Scientist: What is the target?

Colleague: It is the MlaB component of an ABC-type transporter from Acidobacteriaceae, possibly just one domain. The site is mostly helical, with hydrophobic I26, I30 and F57 among charged side chains.

Scientist: Our binder is a nanobody, and both chains are numbered sequentially.

The target sequence is MLKIERSSDGNVTTLHLIGRLQEEHIPELIREIEKSGSVIQISMAEVDLVDLAGIRFLARCRSEGIPLLNSSQYITEWIDKELL

The starting nanobody is QVQLQESGGGLVQPGGSLRLSCAASGSIVNADFAGWYRQAPGKQREPVAISFEDGSTLYAEPVKGRFTISRDNAQNKVYLQMNSLKPEDTAVYYCWLLILRRIRSSWGQGTQVTVSS

Predicted starting complex, target first:
């Protein structure tokens, strides 16, 4: 189960991911990115698990300039590997 | 901004097939996501199939194994092959793309697909 919470400081919108980011959640996350406008970042602080589809999605986001905050070492290393 | 125009919708019998086509007014090579959404009467628009820039794809569970998305970057087109159609696939189908760098999305006007005996 994934919950997406939004917060904003007036300039940057943060999408807070809570729980598990899996393939079936990616369309919802895409929609939340669209709704947030052009300046966003993604918080991974409360993410318990990410599957391969989730990792590939996050790697694409990061490569296009969307910061990933508070990503665990394991997830960060996996994302780095997928960008090779 | 890229403009999208769908074609290929229509009336078809259950078990039949349709191929939807989406023509883009500009290059789709840089679109991080391109895909198809649908909206049935009285329901919210929902994702059907999404193609990533790297060639990977995602399908909604109800269409897995029956629908196939593809891109033609040379022709700036996105396709949805729909096989084994069911009455519950009846909806307006929308072509869509998203460029993450600027959080820029484009939507087509929609094409009606009706599956009925």
């Amino acid at each position: 189960m994934l919950k997406i919470e939004r917060s904003s400081d007036g300039n940057v919108t943060t999408l807070h991911l809570i729980g598990r980011l899996q393939e079936e959640h990616i369309p919802e996350l895409i929609r939340e990115i669209e709704k947030s406008g052009s300046v966003i970042q993604i918080s991974m602080a409360e993410v318990d698990l990410v599957d391969l589809a989730g990792i590939r999605f996050l790697a694409r986001c990061r490569s296009e300039g969307i910061p990933l905050l508070n990503s665990s070492q394991y997830i960060t290393e996996w994302i780095d590997k997928e960008l090779l | 901004q890229v403009q999208l125009q769908e074609s290929g919708g229509g009336l078809v019998q259950p078990g039949g097939s349709l191929r939807l086509s989406c023509a883009a007014s500009g290059s789709i090579v840089n679109a991080d996501f391109a895909g198809w959404y649908r909206q049935a009467p009285g329901k919210q628009r929902e994702p059907v199939a999404i193609s990533f820039e790297d060639g990977s794809t995602l399908y909604a569970e109800p269409v897995k194994g029956r629908f196939t998305i593809s891109r033609d970057n040379a022709q700036n087109k996105v396709y949805l092959q729909m096989n084994s159609l069911k009455p519950e696939d009846t909806a307006v189908y929308y072509c869509w793309l998203l460029i993450l760098r600027r959080i820029r999305s484009s939507w087509g006007q929609g094409t009606q697909v009706t599956v009925s005996s």

How are designs judged?

Colleague: Every verdict on binding comes from a predicted score for the interface, and the structures too are computed rather than measured.

Scientist: What happens with I50→L + R101→A?

Colleague: The variant is predicted to bind much more weakly. Originally, I50 in CDR2 rests on target P27, and R101 in CDR3 forms a salt bridge with target E64. Alanine cannot make that bridge, but with no reliable pose, neither replacement can be singled out.

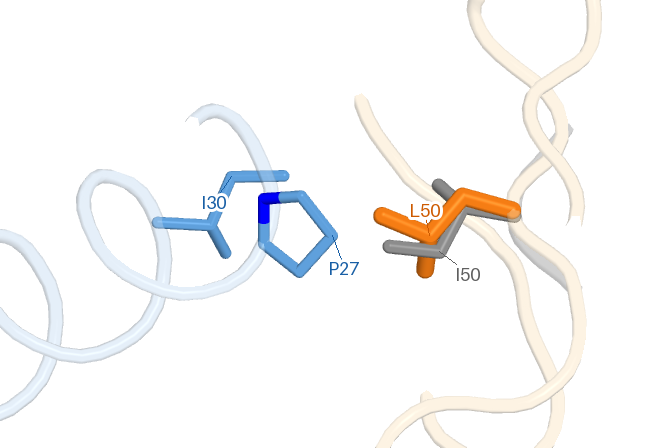
I50→L overlaid on the earlier pose near target P27 and I30, with the old side chain gray, the new one orange and target residues blue. Dashes in these pictures mark polar contacts in a single prediction; a bond that most other predictions lack is treated as absent in the text.

Scientist: And I50→D + R101→Q?

Colleague: It is far inferior by the score, and its placement is uncertain. Aspartate would bring charge to a nonpolar contact, while glutamine lacks the charge that pairs with target E64. Either could matter.

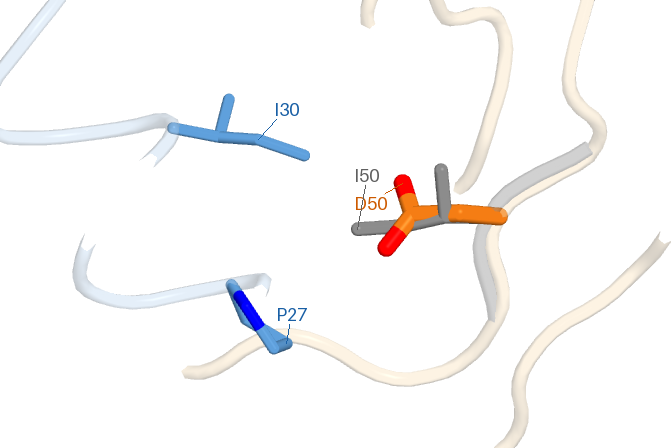
I50→D overlaid on the earlier pose near target P27 and I30.

Scientist: What about L58→N + I103→A?

Colleague: This is expected to be a much weaker binder, with no dependable pose. L58 in CDR2 lies against target E23 and I26, and I103 in CDR3 covers target I33, E34, G37 and S38. Both replacements give up hydrophobic surface, a plausible cost.

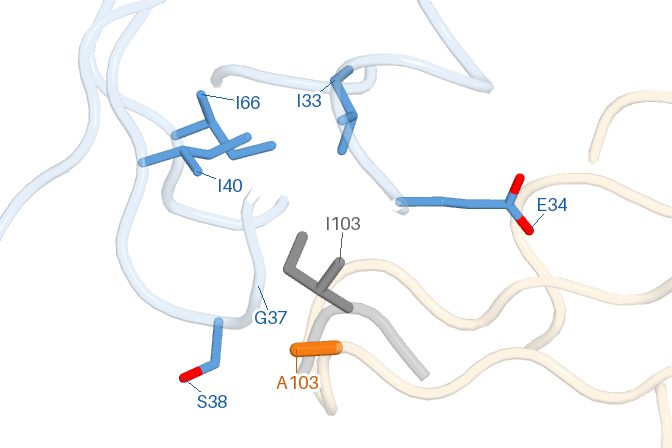
I103→A overlaid on the earlier pose near target I33, E34, G37, S38, I40 and I66.

Scientist: How does R102→G fare?

Colleague: It is predicted to boost binding and becomes the running best. This CDR3 arginine only grazes target S38, and glycine makes no lasting contact, so the contacts don't explain the gain. Glycine may let the loop bend more comfortably.

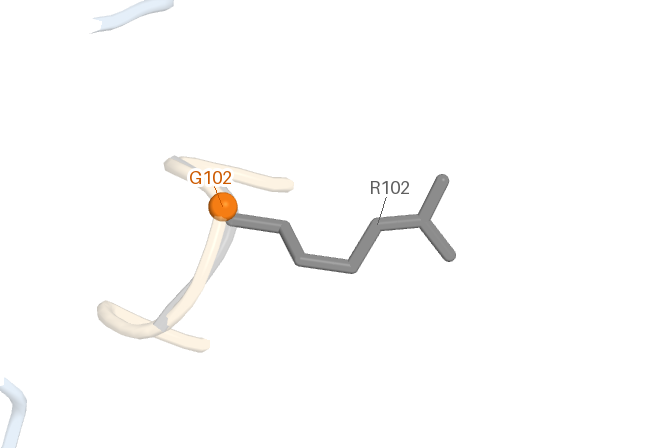
R102→G, with no target residue close enough to draw.

Scientist: With G102 in place, what does L58→Y + L100→N do?

Colleague: The pair is predicted to diminish binding greatly, and no convincing pose emerges. In the running best, L58 meets target E23, I26 and P27, while L100 in CDR3 meets target R60, C61 and E64. Tyrosine may be too bulky, or asparagine too polar.

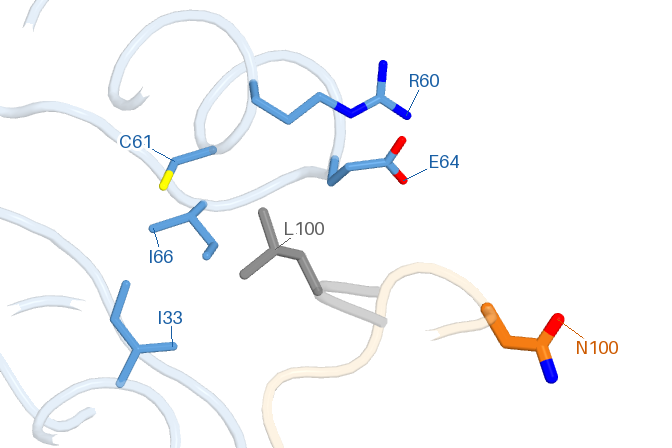
L100→N overlaid on the earlier pose near target I33, R60, C61, E64 and I66.

Scientist: And L58→E + L98→P?

Colleague: By the score it is far inferior, with its position unresolved. Glutamate would put a negative charge beside target E23. L98 only brushes target I30, but proline could distort the CDR3 backbone.

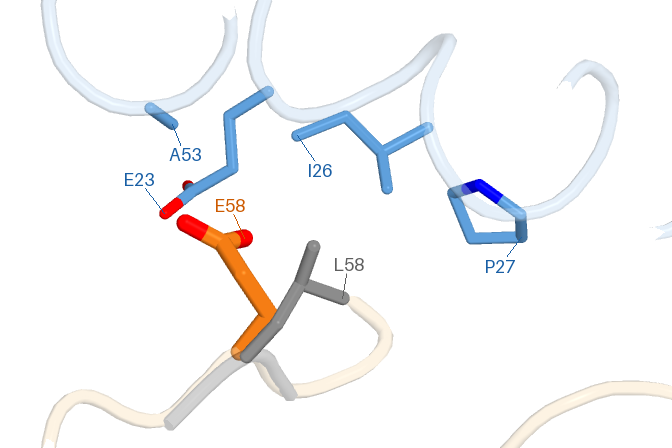
L58→E overlaid on the earlier pose near target E23, I26, P27 and A53.

Scientist: What comes of D32→H + L58→V?

Colleague: It is predicted to bind far more weakly. In CDR1, histidine trades D32's salt bridge with target R60 for a hydrogen bond to target E64, removing a like-charge pairing there. The shorter valine keeps target E23 and P27 but loses I26. A new backbone hydrogen bond between framework R45 and target R31 apparently doesn't compensate.

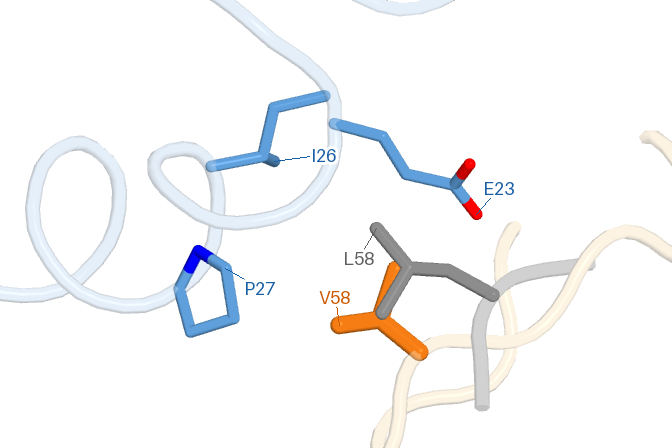
L58→V beside target E23, I26 and P27.

Scientist: What about W96→R alone?

Colleague: Expect a much weaker binder, with no trustworthy predicted pose. W96 in CDR3 lies against target I30 and E34 and hydrogen-bonds to E34. Arginine might pair with that glutamate, but probably cannot substitute for the broad ring against I30.

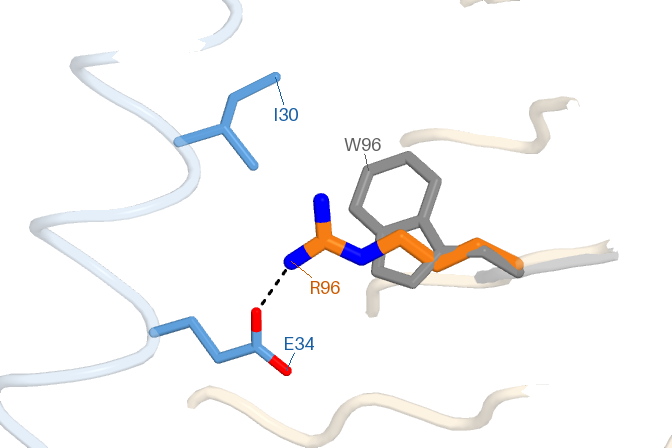
W96→R beside target I30 and E34.

Scientist: And L58→R?

Colleague: It is predicted to diminish binding sharply, leaving the pose unsettled. Although target E23 offers an opposite charge, leucine's nonpolar fit against target I26 and P27 seems to matter more.

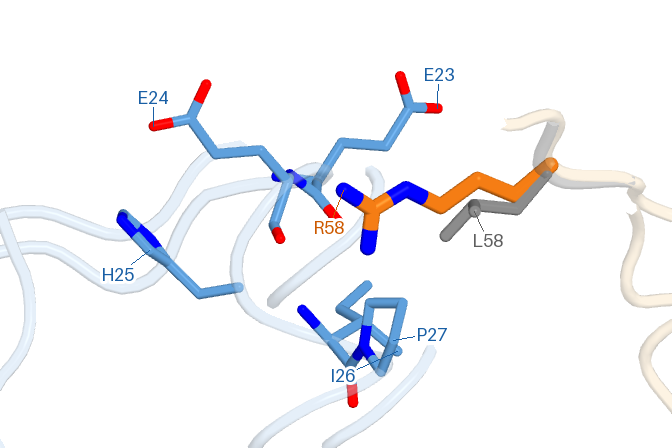
L58→R overlaid on the earlier pose near target E23, E24, H25, I26 and P27.

Scientist: What does E53→L do?

Colleague: Predicted binding is essentially unchanged, so the running best keeps E53. This CDR2 glutamate forms a salt bridge with target R60, which leucine hardly reaches. The bridge looks dispensable, perhaps because binder D32 also pairs with R60.

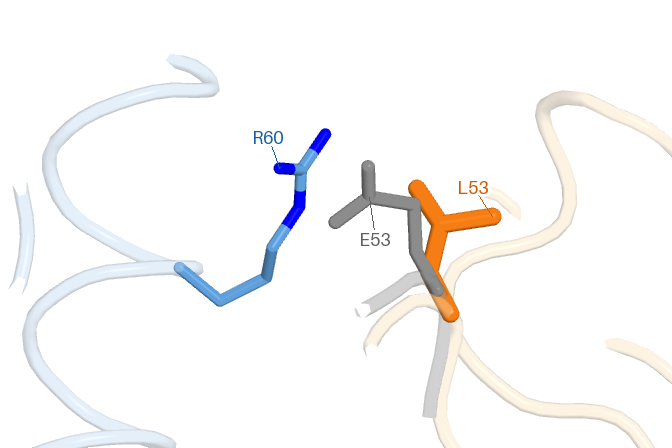
E53→L beside target R60.

Scientist: How about L58→I + L100→I?

Colleague: This variant is superior by the score and becomes the running best. I58 retains target E23, I26 and P27, while I100 keeps target E64 and exchanges R60 and C61 for I66. Elsewhere, binder F52 gains target R56, F33 loses target I30, and S105 packs less against target E34. Branching nearer the backbone may improve the fit while preserving hydrophobicity, though neither replacement can take sole credit.

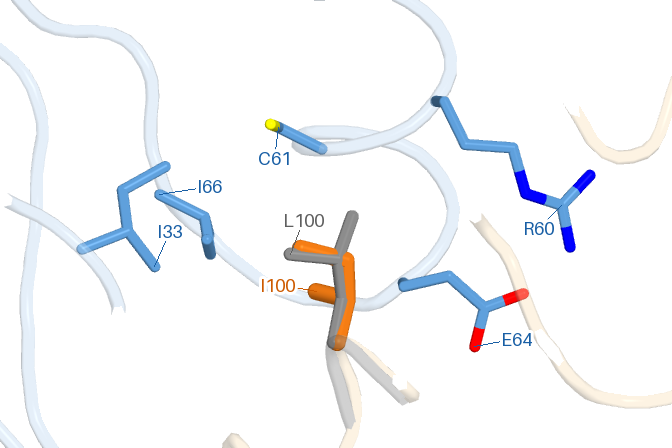
L100→I beside target I33, R60, C61, E64 and I66.

Scientist: Keeping both isoleucines, what does F52→Y + W96→V give?

Colleague: A variant expected to be a far weaker binder, without a reliable pose. F52 in CDR2 nestles against target I26, R56 and F57, where a hydroxyl may not fit. Valine lacks both W96's reach toward target I30 and its hydrogen bond to E34.

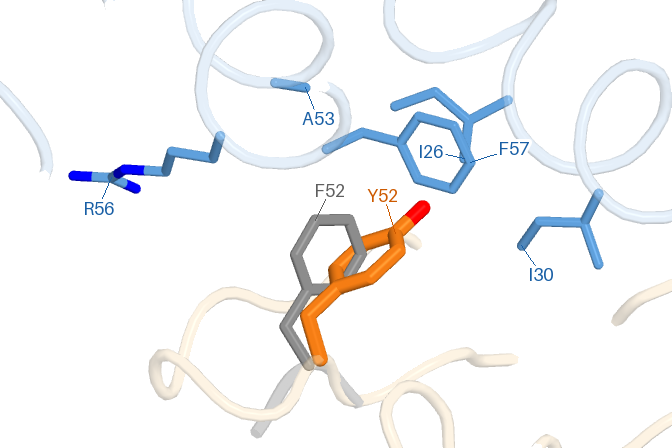
F52→Y overlaid on the earlier pose near target I26, I30, A53, R56 and F57.

Scientist: And F52→H + E53→I?

Colleague: They are predicted to diminish binding greatly. Histidine leaves target I26, R56 and F57 for R60, and isoleucine touches R60 without a salt bridge. Binder F33 regains target I30, while D32 loses target E64. Since E53→L is tolerated, losing the phenylalanine is the likelier cause, though that is an inference.

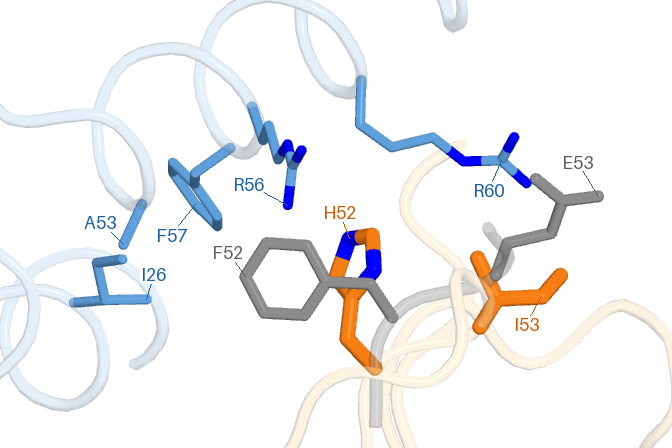
F52→H + E53→I beside target I26, A53, R56, F57 and R60.

Scientist: What happens with F33→Y?

Colleague: It is predicted to bind much more weakly. This CDR1 ring shifts from target F57 and R60 to I30 and F57. Binder F52 also loses target R56 and F57, and D32 loses target E64. One added hydroxyl seems to upset the neighboring aromatic packing.

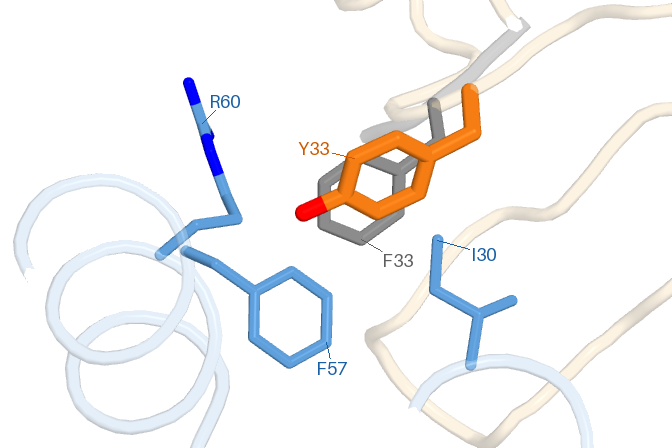
F33→Y beside target I30, F57 and R60.

Scientist: And W96→Y + R101→N?

Colleague: The score marks it as far inferior. Tyrosine preserves the contact with target I30 and the hydrogen bond to E34, but asparagine scarcely reaches target E64, so the salt bridge goes. Despite new contacts from binder F33, Y37 and S105, F52 loses target R56 and F57, and I58 loses target P27. Either replacement could drive that rearrangement.

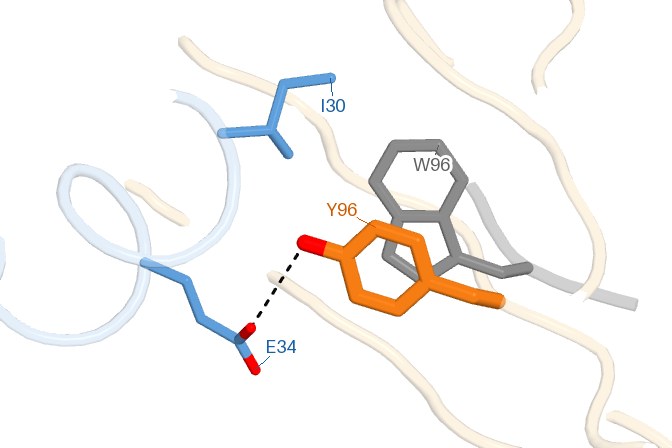
W96→Y beside target I30 and E34.

Scientist: What about I50→K?

Colleague: It is expected to be a much weaker binder, and it cannot be placed with confidence. A long, charged lysine probably suits the nonpolar surface at target P27 poorly compared with isoleucine.

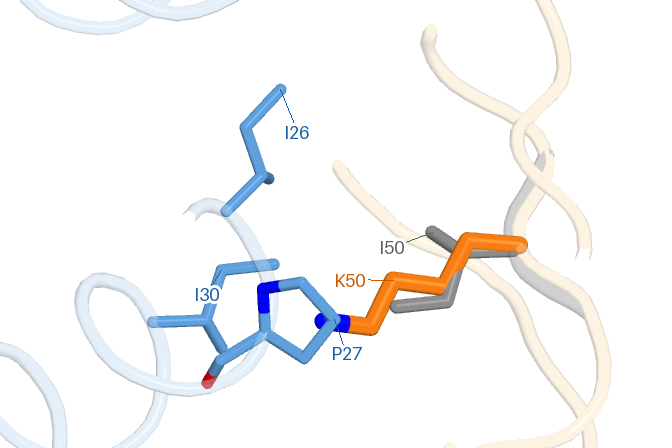
I50→K overlaid on the earlier pose near target I26, P27 and I30.

Scientist: And I58→V?

Colleague: This is predicted to bind far more weakly. One carbon shorter, valine again holds target E23 and P27 but misses I26. Binder F33 and I50 both pick up target I30 without rescuing the score, suggesting that reaching I26 matters.

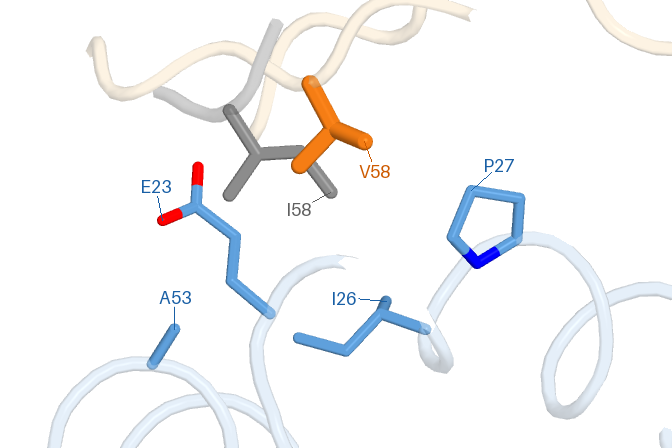
I58→V beside target E23, I26, P27 and A53.

Scientist: What does E53→K + S56→L do?

Colleague: The variant is predicted to bind much more tightly and becomes the running best. In CDR2, S56 only skims target R56, whereas leucine packs against target A53 and R56, and binder D54 gains a salt bridge to that arginine. Lysine still touches target R60, but like charges replace the salt bridge. Binder I58 also loses target P27, and L98 loses target E34. The new packing and bridge plausibly outweigh those costs, though neither replacement is isolated.

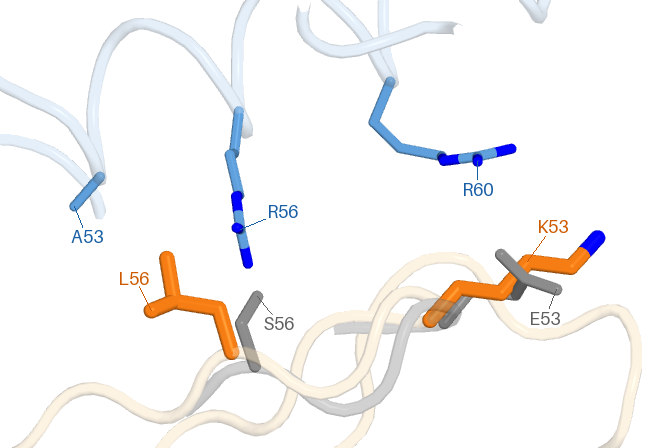
E53→K + S56→L beside target A53, R56 and R60.

Scientist: Which design is best overall?

Colleague: The one carrying E53→K + S56→L + L58→I + L100→I + R102→G. It is far superior to the start by the score, with a confidently predicted interface.

Its sequence is QVQLQESGGGLVQPGGSLRLSCAASGSIVNADFAGWYRQAPGKQREPVAISFKDGLTIYAEPVKGRFTISRDNAQNKVYLQMNSLKPEDTAVYYCWLLIIRGIRSSWGQGTQVTVSS

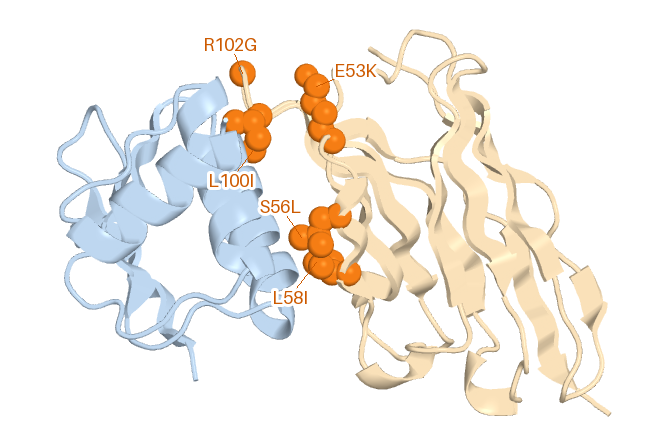
The final complex, with the target pale blue, the binder pale orange and side chains that differ from the start as orange spheres.

Scientist: So what does this target want from a binder?

Colleague: The predictions favor hydrophobic packing supported by polar contacts. Phenylalanines at binder positions 33 and 52 meet target F57, and tryptophan at 96 covers target I30 while hydrogen-bonding to E34. Position 58 needs an aliphatic side chain long enough to reach target I26. The best design also has leucine at 56 against target A53 and R56, and isoleucines at 100 and 103 against target I66 and I33, respectively.

Its salt bridges join binder D32, D54, K64 and R101 to target R60, R56, E23 and E64, in that order, though none is tested alone. Position 53 can do without its bridge, and 102 favors glycine over arginine.

The predictions argue against lysine at 50, valine or arginine at 58, tyrosine at 33 and arginine at 96. Replacing F52 or R101 also looks risky, although that evidence comes only from paired replacements.